The target was a DUF551 domain-containing protein from Pseudomonadota.

Target sequence: MITTWRKEITYALKENGETWDDVIACTLSPKQWDIEFDDGYGTSCGKAFTAWTKYHVYFPAVYDGSEWVESVPRNPCDVAKEHVGGQ

Starting minibinder sequence: SEAAEARATLLEFAKLLSDPDAGLTISDVRSMLAFLTSVAQNPNLPVIMRKFAKKLIRNAEEKLEEVINQ

The predicted pose of the binder on its target:
């Protein structure tokens, strides 16, 4: 499927109850957010980035060539994190 | 194993959703969504696999809208 980092970051923000108004900074420019790429299997086409809010850091994730955006809390917290990644 | 079988199916669905020539019907995509939802909600599967399934749900929902609007 074709996606953009704008779309993928929007979904990740929504998962955390945040919006683009909460984004303090991103290493990508707005033009780069709108570059289309294939997020499908066997392809790793999205540019590396970091974006952050007061509460979360957002970054690219990949599993078996499929790409999306994941987040971690920006500050230490008492929530245990499950293992992330492959086998 | 359950995880290995689920991973194989997720990969097949990722391939089908990315293929513009797969000829997926509404029924096909709805069946895919049911399976993807079951994976995403299964606490016995690795977290990365559940997140992968959530990504594929978003792709399948877009595909469903495309097929409906043909």
């Amino acid at each position: 499927m074709i996606t953009t980092w704008r779309k993928e970051i929007t979904y990740a923000l929504k998962e955390n109850g945040e919006t683009w108004d909460d984004v303090i900074a991103c290493t990508l420019s707005p033009k780069q957010w709108d570059i289309e790429f294939d997020d499908g299997y066997g392809t790793s086409c999205g540019k590396a980035f970091t974006a952050w809010t007061k509460y979360h850091v957002y970054f690219p994730a990949v599993y078996d060539g499929s790409e999306w955006v994941e987040s971690v809390p920006r500050n230490p917290c008492d929530v245990a994190k499950e293992h992330v990644g492959g086998q | 194993s359950e995880a290995a079988e689920a991973r194989a199916t997720l990969l097949e669905f990722a391939k089908l959703l990315s293929d513009p020539d797969a000829g997926l019907t509404i029924s096909d995509v709805r069946s895919m969504l049911a399976f993807l939802t079951s994976v995403a909600q299964n606490p016995n599967l690795p977290v990365i696999m559940r997140k992968f399934a959530k990504k594929l749900i978003r792709n399948a929902e877009e595909k469903l809208e495309e097929v409906i609007n043909q």

All structures and changes in binding described here were predicted, not measured.

The first mutant was Ile48Met, in the binder's third helix, where isoleucine rested against the target's Tyr63, Trp68 and Gly85. With this swap, predicted binding held steady, and the starting design remained the current lead. Methionine kept those partners and reached target Val84, while binder Phe52 gained contact with target Asp64 and binder Arg7 lost its hydrogen bond to Tyr63. The patch seemed to accept either hydrophobic side chain.

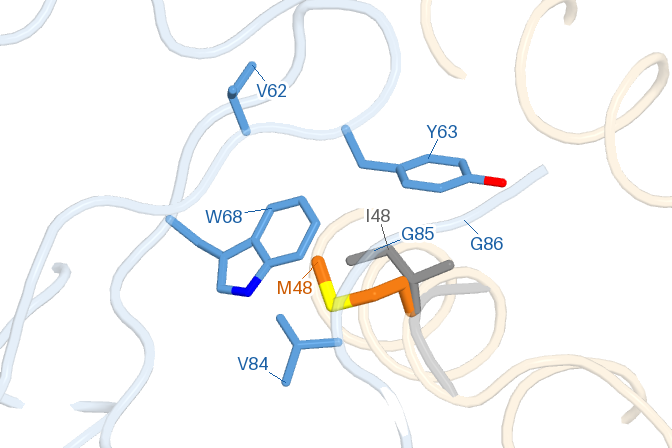
Ile48Met, with the old side chain in gray, the new in orange, and target residues including Tyr63, Trp68 and Val84 in blue. Dashes in these pictures mark polar contacts in a single prediction; the description keeps to bonds found in a majority of the models.

Ile48Pro changed the same position, together with Asn59His, farther along the helix against target Met1. The predicted change in binding was a decrease. The mutant could not be placed reliably on the target. Proline may have disturbed the helix, though the histidine could also have contributed.

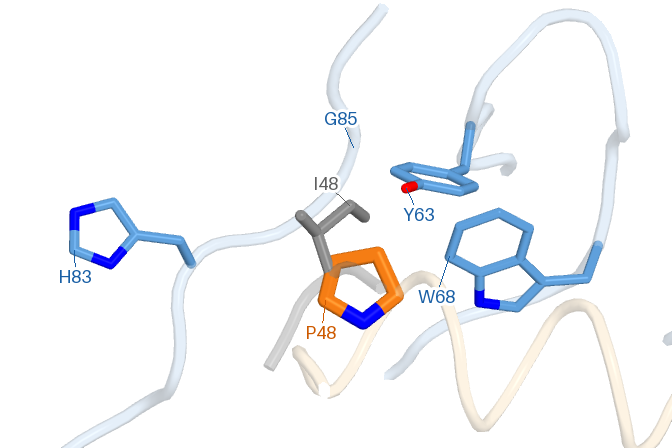
Ile48Pro beside target Tyr63, Trp68 and Gly85.

Next came Arg7Leu with Glu66Arg. Arg7, in the first helix, hydrogen-bonded to target Tyr63 and formed a salt bridge with Asp64, while Glu66, in the third, only grazed target Met1. For this variant, binding was expected to match the current lead's, so neither swap was kept. Leu7 lay against Tyr63, and Arg66 found no lasting partner. Arg7's polar contacts appeared dispensable in this setting.

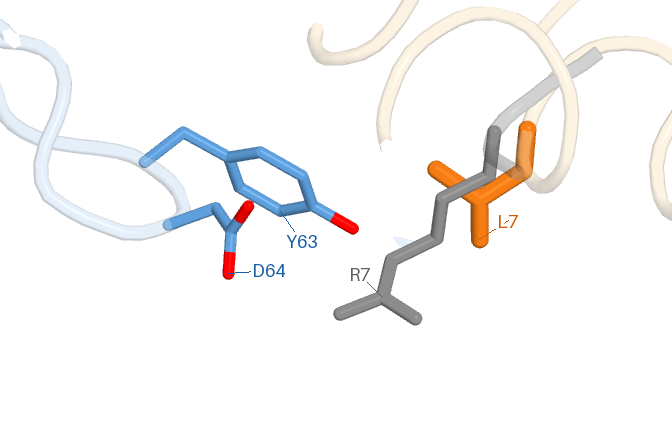
Arg7Leu beside target Tyr63 and Asp64.

Lys55Asn and Arg58Leu altered the middle of the third helix. Lys55 paired with the target's Glu8 and Asp39 and leaned on Trp68, while Arg58 paired with Glu8 and lay against Tyr11. With these swaps, predicted binding weakened, and no dependable arrangement of the complex emerged. Removing two positive charges from an acidic surface was a plausible cause.

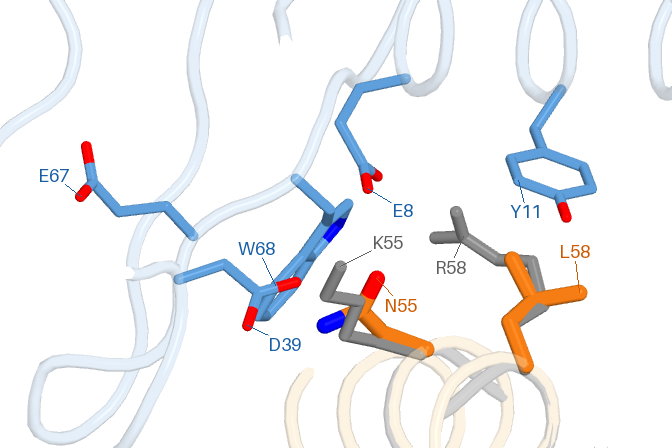
Lys55Asn and Arg58Leu overlaid on the current lead's pose, near target Glu8, Tyr11, Asp39 and Trp68.

Phe52Lys replaced a third-helix ring that sat among target Tyr63, Ser66 and Trp68. The computed effect was a large increase in binding, and this mutant became the current lead. Lysine kept those neighbours and added hydrogen bonds to target Ser66 and the Asp64 backbone. Binder Ser18 and Asn59 gained hydrogen bonds to target Asp38 and Asp39, respectively, although Arg7 lost its bond to Tyr63. Lysine probably suited the site because its hydrocarbon stem could lie along the aromatic rings while its amino group reached nearby oxygens.

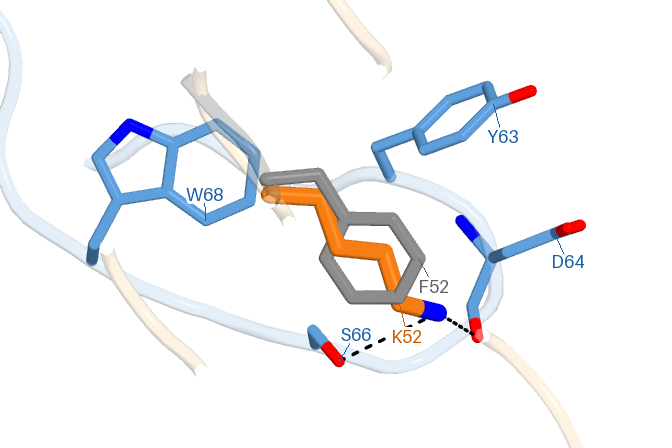
Phe52Lys among target Tyr63, Asp64, Ser66 and Trp68.

Arg7Lys and Arg58Met exchanged two arginines, the first paired with target Asp64, the second touching target Glu8 and Tyr11. For this variant, expected binding was far weaker than the current lead's. Its position on the target was uncertain. Lysine preserved a charge and methionine did not, so losing the Glu8 salt bridge seemed the likelier cause, though the swaps were not separated.

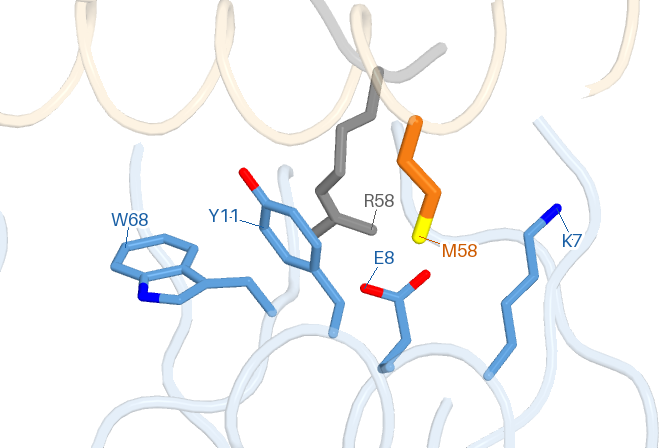
Arg58Met near target Lys7, Glu8, Tyr11 and Trp68.

Ser18Asn was combined with Leu56Pro. Ser18, in the first helix, hydrogen-bonded to target Asp38 and the Met1 backbone, while Leu56, in the third, just brushed target Ser66. With this pair, predicted binding fell sharply, leaving no trustworthy contacts to inspect. Proline lacks the amide hydrogen a helix relies on and may have distorted the main binding helix, but Ser18Asn could not be excluded.

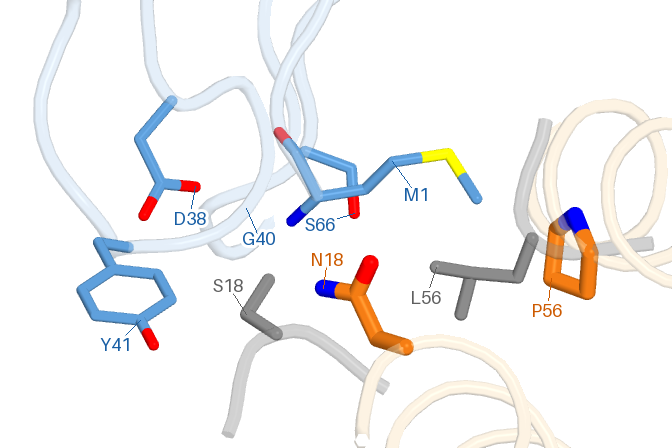
Ser18Asn and Leu56Pro with target Met1, Asp38 and Ser66.

Arg58Asn changed only the arginine that met target Glu8 and Tyr11. The modelled result was a decrease in binding. Asparagine still touched Tyr11, but the Glu8 salt bridge disappeared, as did binder Ser18's bond to target Asp38. New contacts from binder Lys54 to target Glu15 and from binder Lys55 to target Glu67 apparently did not compensate. Like the leucine and methionine mutants, this pointed to a need for positive charge at position 58.

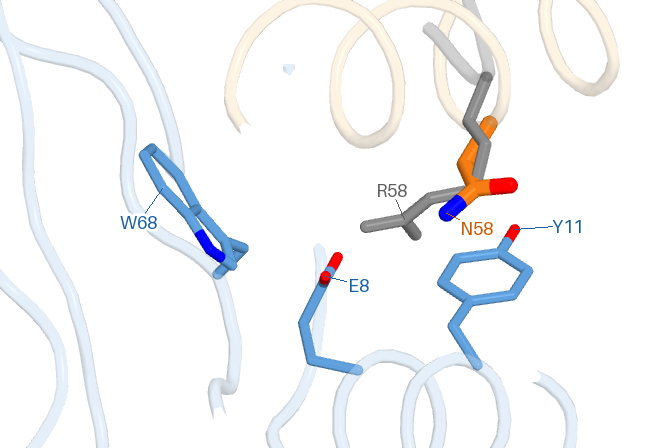
Arg58Asn beside target Glu8, Tyr11 and Trp68.

Ser18Tyr and Ile48Met replaced the serine bonded to target Met1 and Asp38 and the isoleucine against target Tyr63, Trp68 and Gly85. For this variant, binding was expected to be stronger, and it became the current lead. Tyr18 spread across the target's Met1, Asp39 and Gly40 and hydrogen-bonded to Ser66, while Met48 again reached Val84. Binder Arg7, Arg50 and Lys52 also picked up interactions with target Gln87, Glu82 and Asp64, respectively. Since Ile48Met alone had been neutral, tyrosine's longer reach was an attractive explanation, but that earlier comparison had a different background.

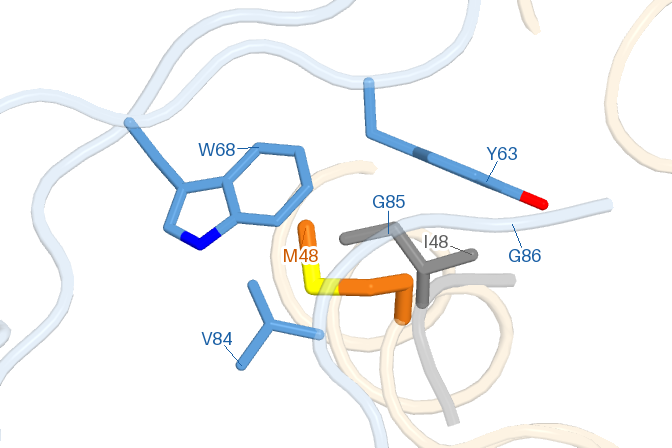
Ile48Met against target Tyr63, Trp68, Val84 and Gly85.

Val47His and Lys51Arg lay early in the third helix, where Val47 touched target Glu82 and Lys51 rested on target Trp68 and paired with Glu70. With these swaps, predicted binding improved, and both were carried forward. His47 stayed against Glu82. Arg51 kept the lysine's partners and added a salt bridge to target Glu15, which binder Lys54 gave up. Arginine's broad charged group may have helped by spanning two glutamates, although histidine's share remained unknown.

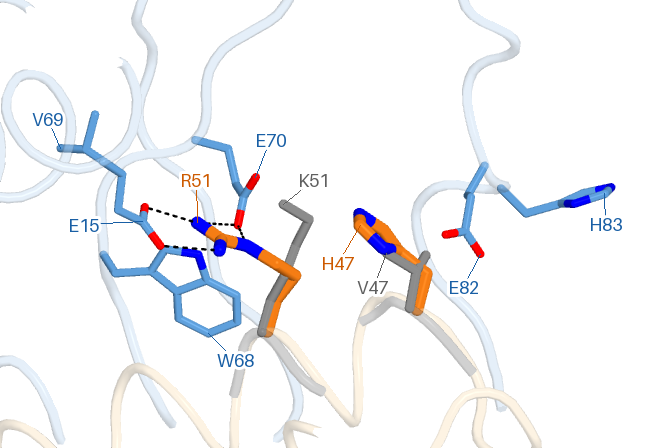
Lys51Arg and Val47His with target Glu15, Trp68, Glu70 and Glu82.

Leu56Met changed a residue in only glancing contact with target Ser66. The predicted change in binding was a decrease. Methionine made no consistent contact with the target, and binder Arg7 settled against target Asp64. These contacts did not explain the loss.

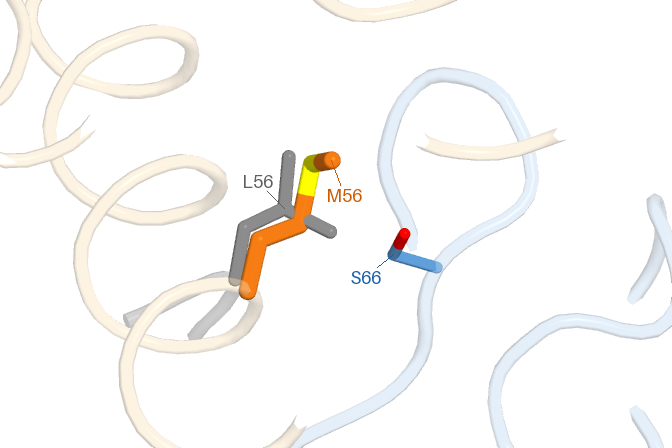
Leu56Met near target Ser66.

Met49Trp and Lys55Arg came together in the third helix. Met49 scarcely reached target Tyr63, whereas Lys55 engaged the target's Glu8, Asp39, Trp68 and Glu67 backbone. For this variant, expected binding was much weaker than the current lead's, and the binder had no well-defined placement. Arginine may have fitted the lysine's site poorly despite its charge, or the bulky tryptophan may have upset the binder's packing.

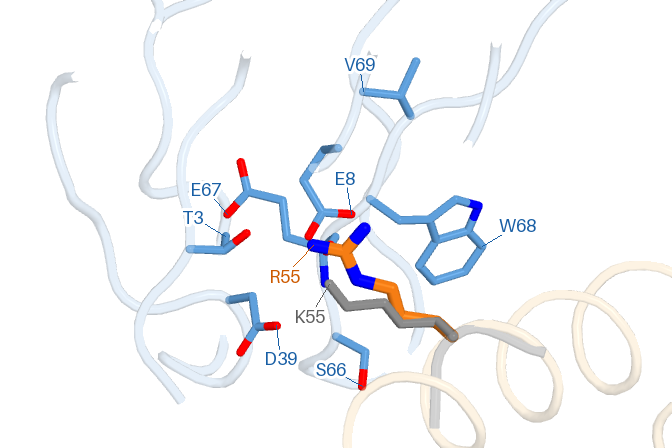
Lys55Arg overlaid on the current lead's pose, among target Glu8, Asp39, Glu67 and Trp68.

His47Asp replaced the histidine lying against target Glu82. With this swap, predicted binding weakened greatly. Aspartate still touched Glu82, and binder Lys52 gained a hydrogen bond to the target's Tyr63 backbone, but binder Arg51 lost its bridge to Glu15 and came close to the like charge of target Lys81. Unlike valine or histidine, aspartate put a negative charge beside Glu82, and repulsion probably shifted this end of the helix.

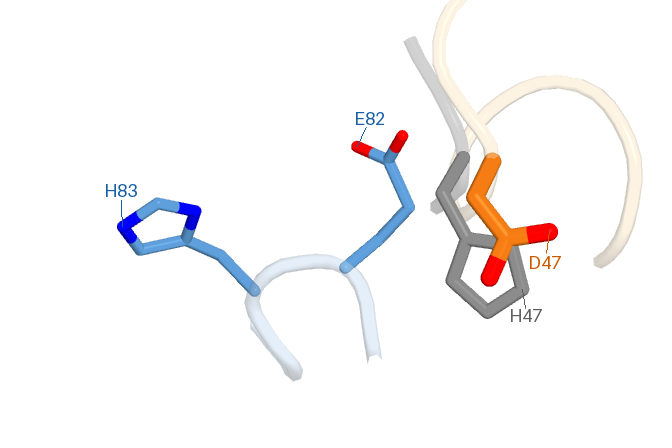
His47Asp beside target Glu82 and His83.

Asn59Ser shortened a side chain that touched target Met1 and hydrogen-bonded to Asp39. The computed effect was a large decrease in binding. Serine retained Met1 but lost the bond to Asp39, and binder Lys52 no longer packed against target Asp64. Serine was probably too short to reach the aspartate.

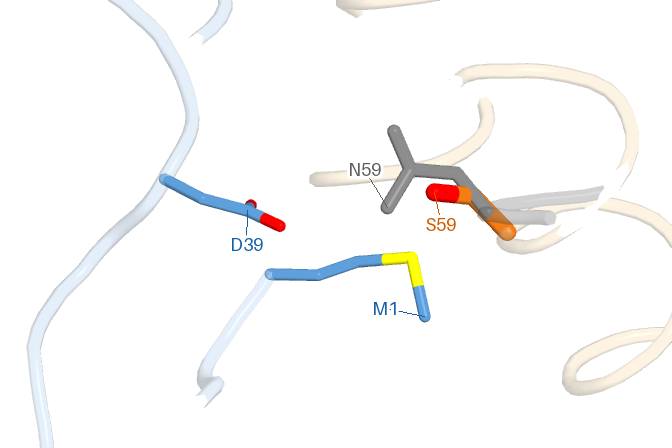
Asn59Ser with target Met1 and Asp39.

Arg50Asn was paired with Lys52Pro in the third helix. Arg50 formed a salt bridge with target Glu82, and Lys52 nestled among target Tyr63, Ser66 and Trp68 while bonding to the Asp64 backbone. For this variant, binding was expected to fall far below the current lead's. No convincing complex emerged, plausibly because two positive charges were gone and a proline interrupted the helix.

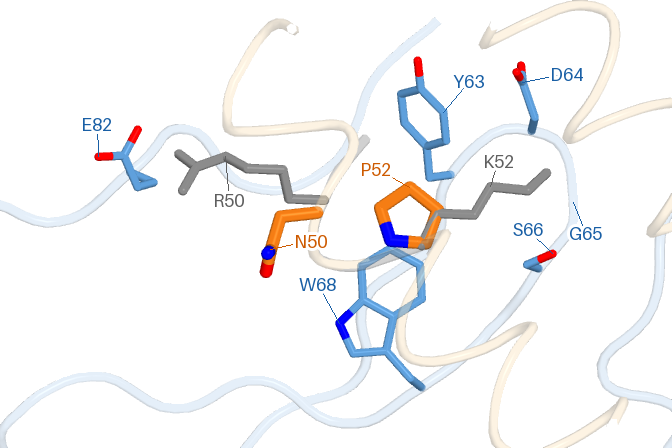
Lys52Pro and Arg50Asn near target Tyr63, Asp64, Trp68 and Glu82.

Lys52Glu changed that same lysine, alongside Lys54Pro, at a position that now only skimmed target Glu15. With these swaps, predicted binding dropped steeply. Glu52 kept the aromatic neighbours and hydrogen-bonded to target Ser66, but brought its negative charge close to Asp64, while Pro54 had no stable partner on the target. Repulsion, helix distortion or both could have been responsible.

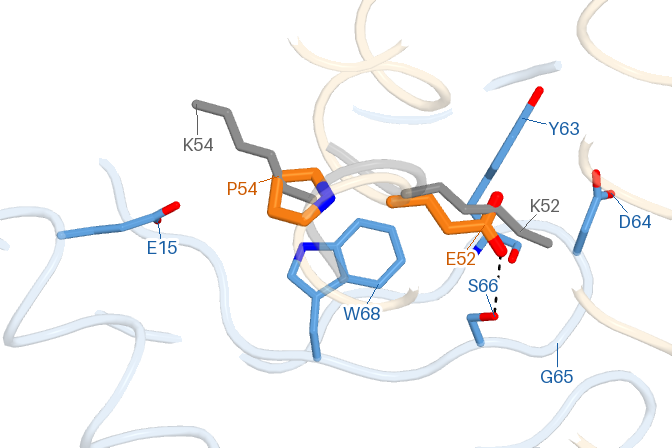
Lys52Glu and Lys54Pro with target Glu15, Tyr63, Asp64, Ser66 and Trp68.

The best design overall carried Ser18Tyr, Val47His, Ile48Met, Lys51Arg and Phe52Lys. It was predicted to bind far better than the starting design, with a confidently modelled interface.

Final sequence: SEAAEARATLLEFAKLLYDPDAGLTISDVRSMLAFLTSVAQNPNLPHMMRRKAKKLIRNAEEKLEEVINQ

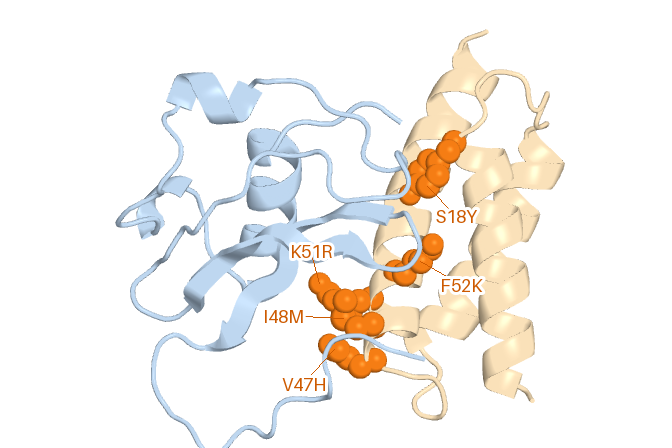
The final complex, with the target in pale blue, the binder in pale orange and the changed side chains as orange spheres.

Taken together, the predictions favored a third helix that presented positive charges to the target's acidic residues while covering Tyr63 and Trp68. The clearest preference was for lysine at binder position 52, which combined packing with hydrogen bonding. Single swaps also supported binder Arg58, paired with target Glu8, and binder Asn59, reaching target Asp39. Paired swaps suggested, less directly, tyrosine at 18 over the target's Met1 and Gly40, histidine at 47, arginine at 51 between the target's Glu15 and Glu70, and retention of binder Arg50 and Lys55. Position 48 accepted a hydrophobic isoleucine or methionine.

The predictions disfavored acidic side chains facing the target's Glu82 or Asp64, loss of the third helix's salt bridges, and methionine in place of binder Leu56. Every mutant that put proline into the third helix also had weaker predicted binding, although each carried a second swap.